A tyrosine on one of the target's helices stands at the center of this binding site, its ring offering a surface to pack against and its hydroxyl a hydrogen-bonding partner. The target is a bacterial transcriptional regulator of the Rrf2 family, and the binder is a 76-residue miniprotein with three helices. Every structure and binding change here comes from computation, with no measurement to confirm it.

Target sequence: MRLSCRGRYVTRAMIELALHHGKEPLPLATIEKNQGISKKYLTQLMGVLKLTGLIRVVRGKNGGYLLARAPSEITLADILYAVEGDMSLIDCVKDAKLCYRSDECISRPTWVELSELIKDYLGTTTLEDILKKGIFLQMSGANK

Starting binder: DSERIKKRIKLAKELIKILEKSDDSEKTKEFVKFMKELLDAAEELFKKGQDDLAEKLIKDFMIYVIIFLIYQDDDN

The predicted pose of the binder on its target:
Amino acid sequence: MRLSCRGRYVTRAMIELALHHGKEPLPLATIEKNQGISKKYLTQLMGVLKLTGLIRVVRGKNGGYLLARAPSEITLADILYAVEGDMSLIDCVKDAKLCYRSDECISRPTWVELSELIKDYLGTTTLEDILKKGIFLQMSGANK
Amino acid sequence: DSERIKKRIKLAKELIKILEKSDDSEKTKEFVKFMKELLDAAEELFKKGQDDLAEKLIKDFMIYVIIFLIYQDDDN
């Protein structure tokens, strides 16, 4: 079970902005460094986030990126829908052939129910909820 | 709703099996161990009729799964 590269990296970029919310605009280089996303790829992702209204761009010497609204107002579903157009988080739910072992297979109805459960939590989990869970700092390696 | 919580615990157990099968890394093994303990605690609260607390732990469980997926390494 895996999120797409696009989904993972866009969410990491948004988490970084949420960590710095209420401060100076965050330079692209800081996001690149802290989240391990190439500058070229990150630039593409930030363009999508700007077009969908999730971030703002500040021009000039002290410029950078800001969340368009508070971390408590942005759900994980908002972020993933902006870049995927559809909440296709689990490819195995869409492809029944991913179940190769009959004795260990998850049935198709169970996969559908699991997908719906995950979608529900993505729709109700905000960036603020993520930041309040200290475990993300341990997993991310970010120390802000 | 007692039936909703019971179903969510069942689905959470299936999710642990999927994560456990997906990768043999030490990081995944330690995460799965932590998640099994969290789910056991949620199930114990549910058995004691503490539905609100059980549902809160299940929400935490799901948030931790999402964070784990966001920060999985991918060597594409």

That tyrosine is Tyr121. The binder's helix 1 lies along the target's Glu113, Leu114 and Leu117, while helix 3 runs from Tyr121 past Lys133 toward Met139. Each mutant is compared with its parent, the best design so far.

## Mutant 1: along helix 3

Scoring K59Y, D60E, I63Q and I66G together suggests much poorer binding. Binder Gly66 has no side chain to fill the space against target Leu122, and Glu60 drops the salt bridge to target Lys133. New hydrogen bonds from binder positions 59 and 63 apparently cannot compensate.

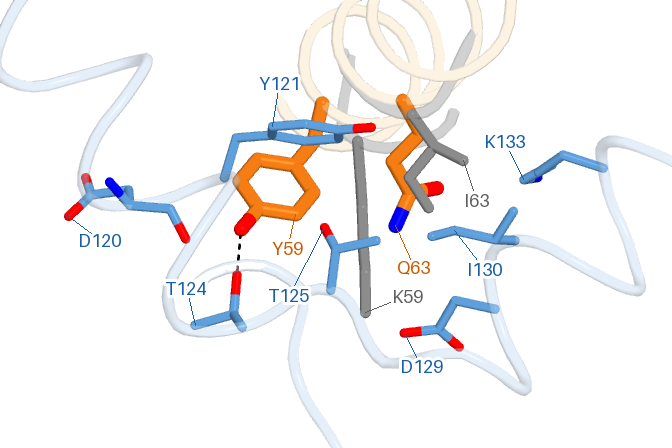
I63Q and K59Y near target Tyr121, Thr124 and Lys133, with old side chains gray, new ones orange and target residues blue. These views use one predicted model apiece and draw its polar contacts as dashes; only those that persist from model to model count as bonds in the text.

## Mutant 2: two flanking positions

The modeled complex suggests that K21R with I58T leaves binding about the same. Binder Arg21 keeps the salt bridge to target Glu104 and adds packing on Tyr100, to no clear benefit. Position 58 only grazes the target either way. The parent stays.

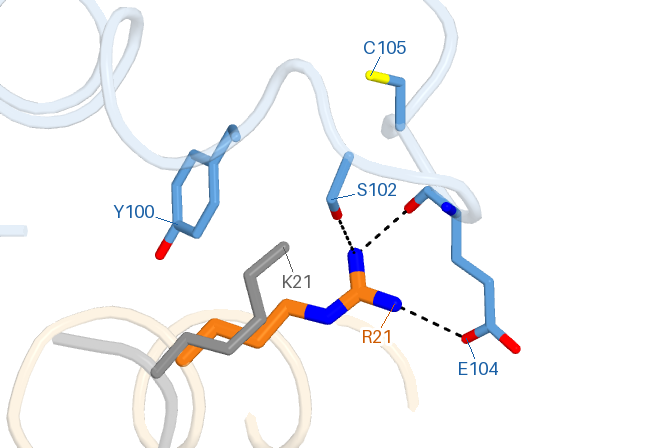
K21R beside target Tyr100 and Glu104.

## Mutant 3: one carbon more, one less

The binder takes D60E and I66V, and the predicted outcome is a decline. Its Glu60 still pairs with target Lys133, and its Val66 touches target Leu76 as well as Leu122. The contacts offer no clear explanation, though valine may fill the space less well.

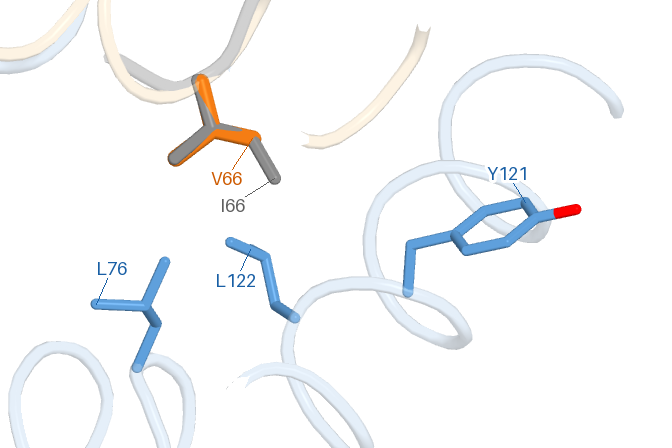
I66V among target Leu76, Tyr121 and Leu122.

## Mutant 4: rings and an arginine

Scoring F31Y, K59R, I63F and L69Y points to poorer binding. On the target side, Met139 loses its contact with binder position 31, Thr125 with 63, and Leu3 with 69. The new rings may fit these spots badly. Binder Arg59 simply packs on target Tyr121, as the lysine did.

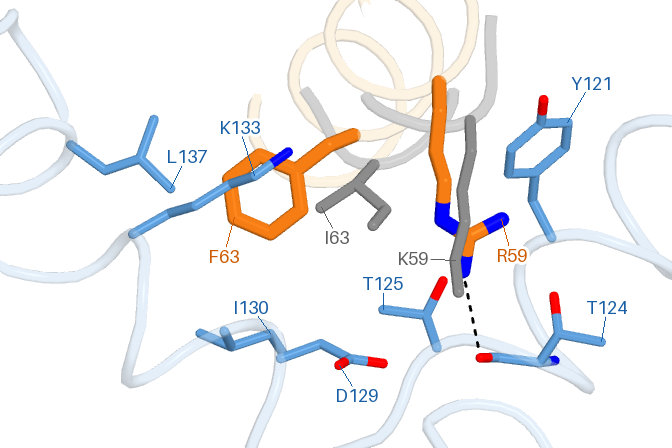
I63F and K59R near target Tyr121, Ile130 and Lys133.

## Mutant 5: polar swaps

In the model, K59R, D60S, Y64D and D75N tighten binding. This time binder Arg59 hydrogen-bonds to target Thr124 and forms a salt bridge with Asp129. The binder's Asp64 takes over the salt bridge to target Lys133, which Ser60 now hydrogen-bonds; Asn75 makes no lasting contact.

Matching both target charges plausibly drives the gain, though no swap is tested alone. This mutant becomes the parent.

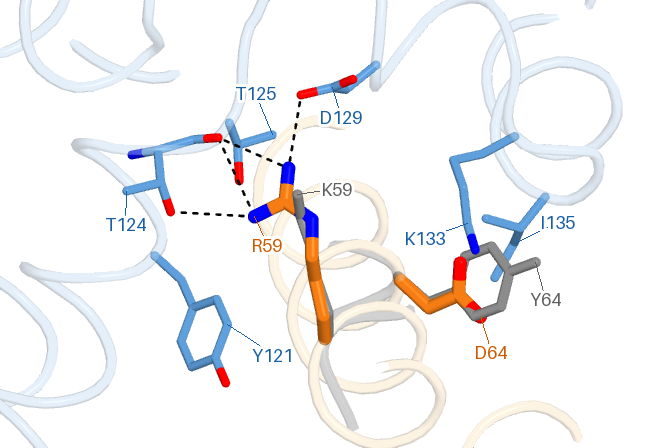
K59R and Y64D with target Thr124, Asp129 and Lys133.

## Mutant 6: the start of helix 1

With E3A and K7R, the expected outcome is essentially no change. Binder position 3 stays clear of the target, and Arg7 preserves the lysine's salt bridge to target Glu113. The parent is kept.

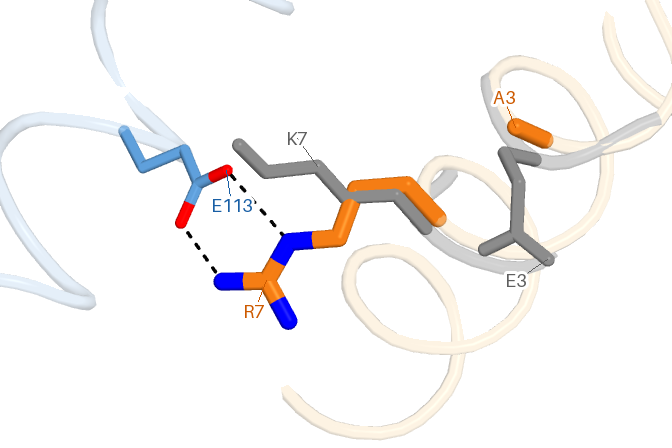
K7R and E3A, with target Glu113.

## Mutant 7: proline and methionine

Scoring K7P with F68M suggests roughly unchanged binding. Binder Pro7 gives up target Glu113 entirely, while Met68 packs on target Ile135 instead of Met139. Either that salt bridge matters little or gains elsewhere offset it. Neither swap is retained.

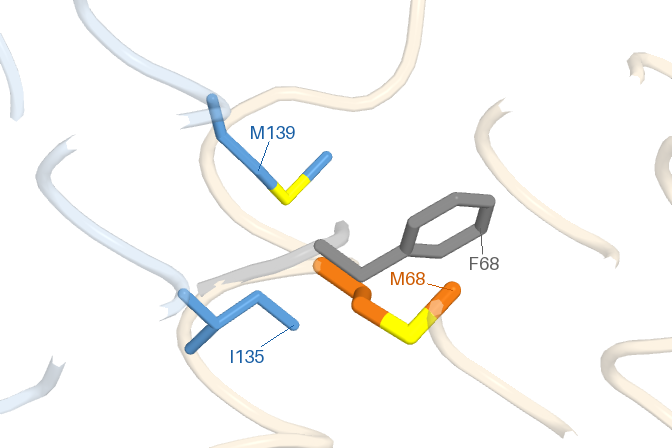
F68M near target Ile135 and Met139.

## Mutant 8: two nonpolar positions

The modeled complex suggests that L15P with M62K loosens binding greatly. Binder Pro15 loses target Leu114 and may distort helix 1. The binder's Lys62 reaches for target Thr124, leaving Leu117 and Ile118, a greasy surface better suited to methionine.

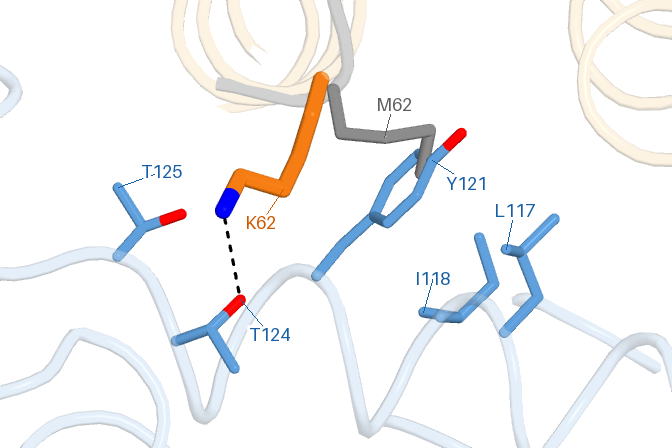
M62K among target Leu117, Ile118, Tyr121 and Thr124.

## Mutant 9: across helices 1 and 3

Next come L15E, R59K, L69S and I70M, and the predicted result is a steep decline. Binder Glu15 loses target Leu114, Ser69 only brushes target Met1 and Leu3, and Lys59 lacks the arginine's bonds to target Thr124 and Asp129. These losses probably swamp Met70's added contact with target Ile15.

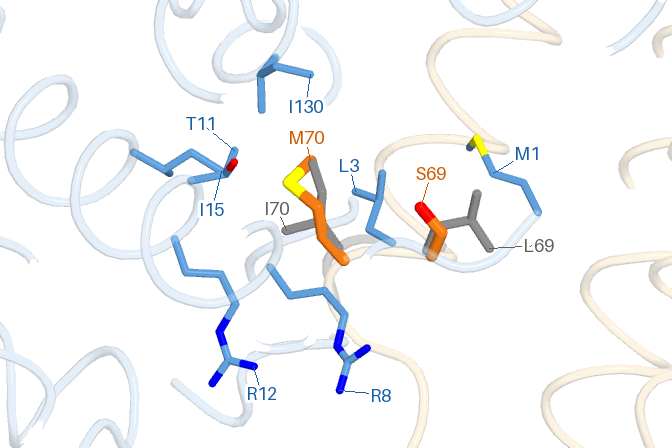
I70M and L69S near target Met1, Leu3, Thr11 and Ile15.

## Mutant 10: two basic side chains

Scoring K7R with E37K indicates much the same binding. Binder Arg7 again pairs with target Glu113, and position 37 has no stable target contact with either charge. The parent remains.

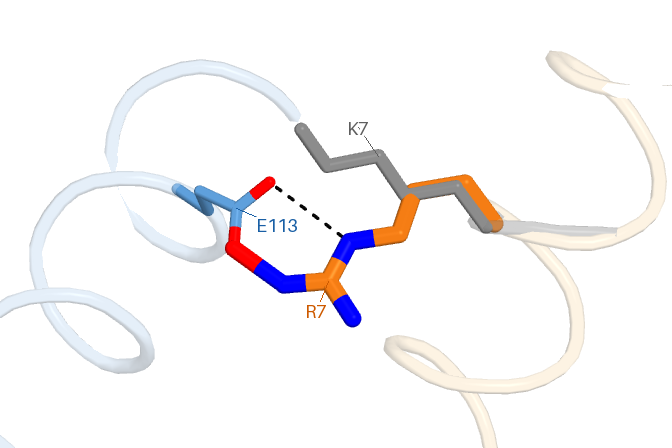
K7R opposite target Glu113.

## Mutant 11: positions 64 and 67

The model has D64E with I67Y weakening binding. Binder Glu64 trades the salt bridge with target Lys133 for backbone hydrogen bonds. The binder's Ile67 nestles among target Ile130, Lys133, Ile135, Phe136 and Met139 in the parent; tyrosine keeps only Ile130 of these, perhaps because it is too bulky.

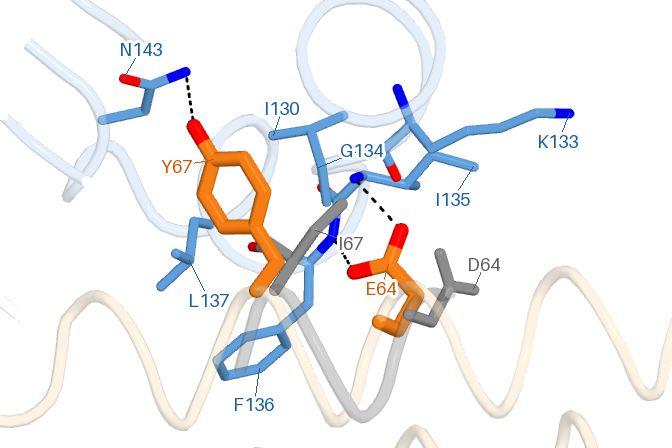
I67Y and D64E near target Ile130, Lys133, Ile135 and Phe136.

## Mutant 12: both helices and the tail

The swaps are L11E, R59Y, M62K and D73W, and the computed outcome is a large decline. The binder shifts on the target. Its Glu11 loses target Glu113 and Leu114, Lys62 again leaves target Leu117 and Ile118, and Tyr59 can only hydrogen-bond to target Asp129. Placing charges against the nonpolar patch is a likely cost.

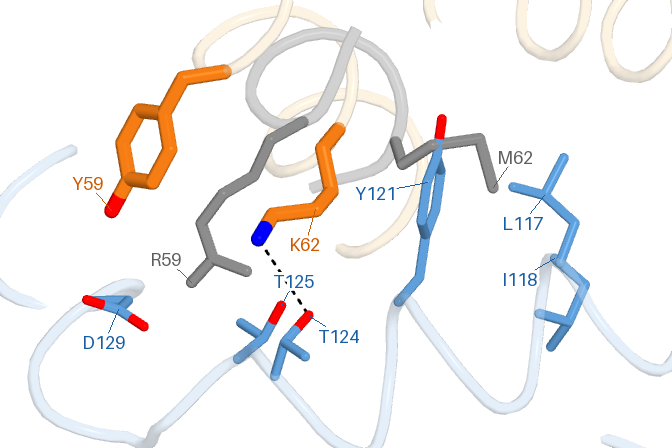
M62K and R59Y near target Leu117, Tyr121, Thr124 and Asp129.

## Mutant 13: arginine and an amide

Scoring K27R with D64N suggests weaker binding. Binder Arg27 slips off target Met139. Asn64, like glutamate before it, bonds to the target backbone and makes no salt bridge with Lys133, whose hydrogen bond to binder Ser60 also disappears. Aspartate's charge and short reach may both matter.

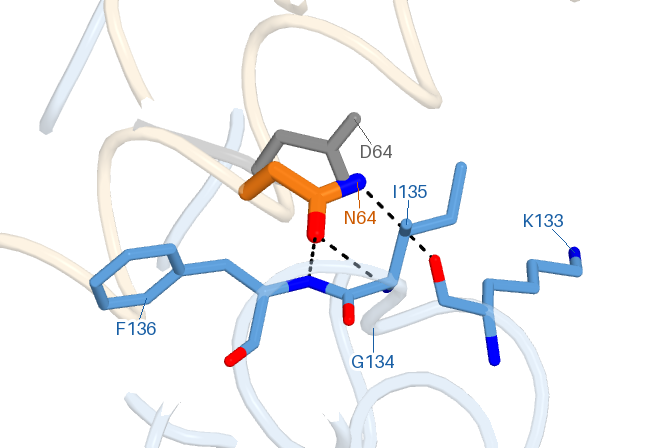
D64N beside target Lys133, Gly134, Ile135 and Phe136.

## Mutant 14: more swaps in helix 3

Modeling suggests that R59Y, I67A, F68M and L69P loosen binding drastically. No reliable bound arrangement emerges, so the new contacts are unknown. Alanine removes most of the binder's well-packed Ile67 side chain, and proline could break helix 3.

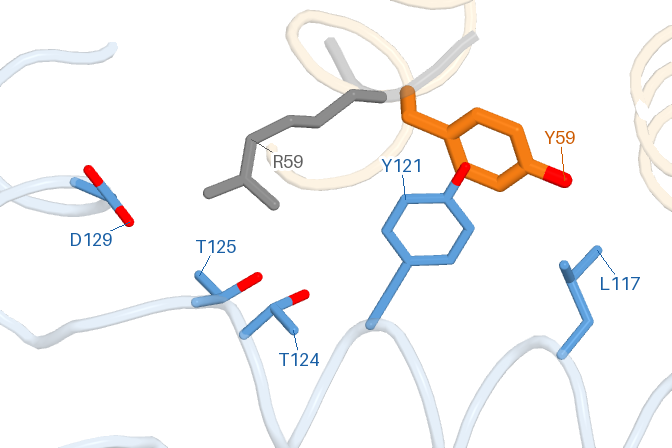
R59Y laid onto the parent's pose, near target Tyr121, Thr124 and Asp129.

## Mutant 15: two isoleucines

The binder receives I63L and I70G, and a sharp decline is predicted. Its Leu63 keeps target Thr125 but loses Lys133, and its Gly70 no longer packs on target Thr11. Glycine probably leaves a cavity and makes the helix end floppier.

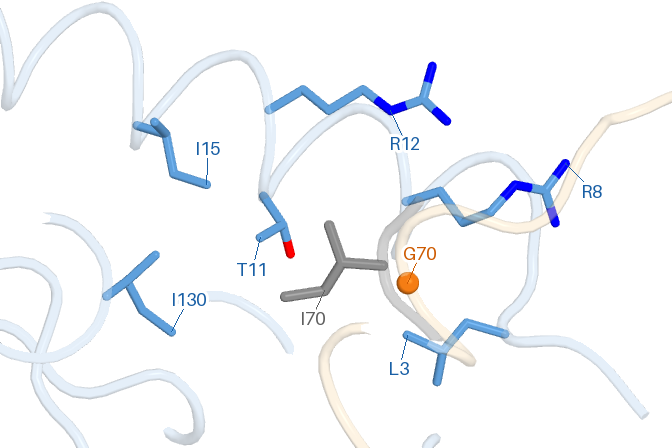
I70G near target Leu3, Arg8, Thr11 and Arg12.

## Mutant 16: glutamine and alanine

Scoring K21Q with I63A points to poorer binding. Binder Lys21 has no persistent contact in this parent, so position 63 is the likelier cause. Alanine there falls short of target Thr125, and nearby binder Arg59 loses its salt bridge to target Asp129.

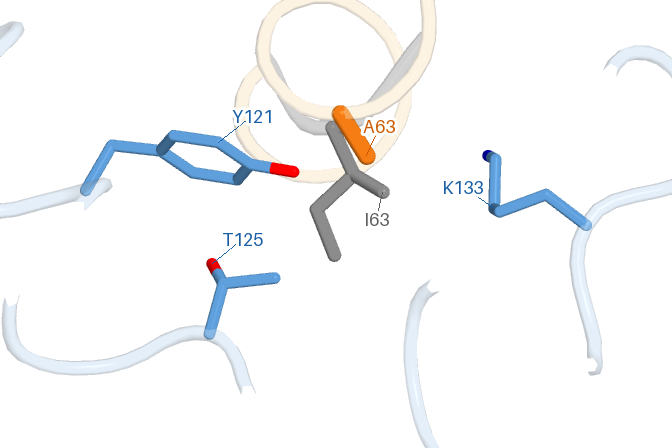
I63A among target Tyr121, Thr125 and Lys133.

## Mutant 17: rearranging charges

The modeled complex suggests that K7Y, R59H, I63E and L69R weaken binding severely. Binder Glu63 puts a negative charge beside target Asp129, which His59 fails to pair with, so repulsion likely replaces attraction. The binder's Arg69 also loses target Leu3.

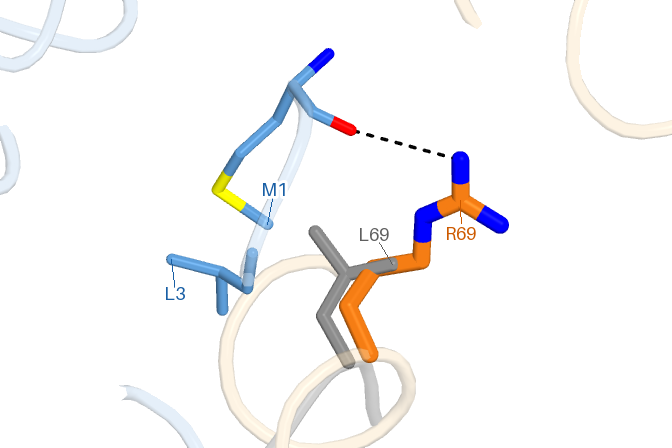
L69R beside target Met1 and Leu3.

## Mutant 18: two conservative swaps

With R8K and I66L, the predicted outcome is an improvement. Binder Lys8 keeps its hold on target Leu117 and Tyr121, though the salt bridge to Asp120 goes. The binder's Leu66 adds target Leu76 to its contacts with Tyr121 and Leu122, and its Ile70 now meets Leu76 too.

Valine also reached target Leu76, in a mutant predicted to bind worse, so any benefit may lie in leucine's size and shape. The two swaps are not tested separately, and both are kept.

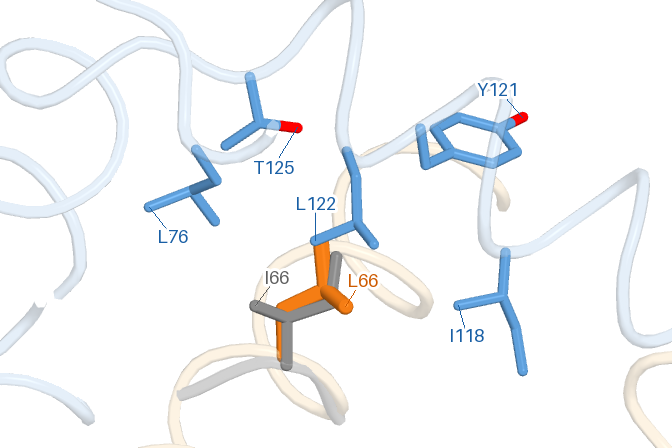
I66L among target Leu76, Tyr121 and Leu122.

## What this target wants

Mutant 18 is the best design overall, with a confidently modeled interface and better predicted binding than the start. It carries R8K, K59R, D60S, Y64D, I66L and D75N.

Final binder: DSERIKKKIKLAKELIKILEKSDDSEKTKEFVKFMKELLDAAEELFKKGQDDLAEKLIRSFMIDVLIFLIYQDDNN

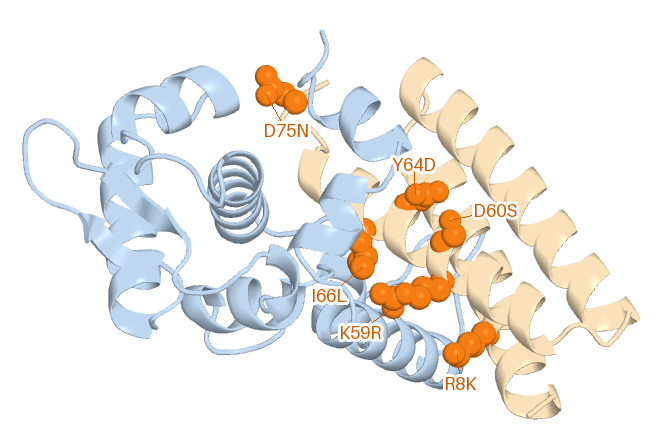
The final complex, with the target pale blue, the binder pale orange and side chains that differ from the start as orange spheres.

The predictions favor a nonpolar core, though the evidence comes from combined swaps. The binder's Leu11, Leu15 and Met62 cover the target's patch of Leu114, Leu117 and Ile118. On helix 3, the favored choices are leucine at 66 against target Leu76 and Leu122, isoleucine at 63, 67 and 70, and leucine at 69 against target Met1 and Leu3.

Around that core, they favor matched polar partners: binder Arg59 for target Thr124 and Asp129, Ser60 and Asp64 for target Lys133, and Lys8 for target Tyr121. Binder positions 3, 7, 21, 37, 58 and 68 appear more forgiving.

The models argue against charges, prolines or very small side chains in the core, rings at binder positions 63, 67 and 69, and an acid next to target Asp129. Extra hydrogen bonds do not appear to make up for lost packing.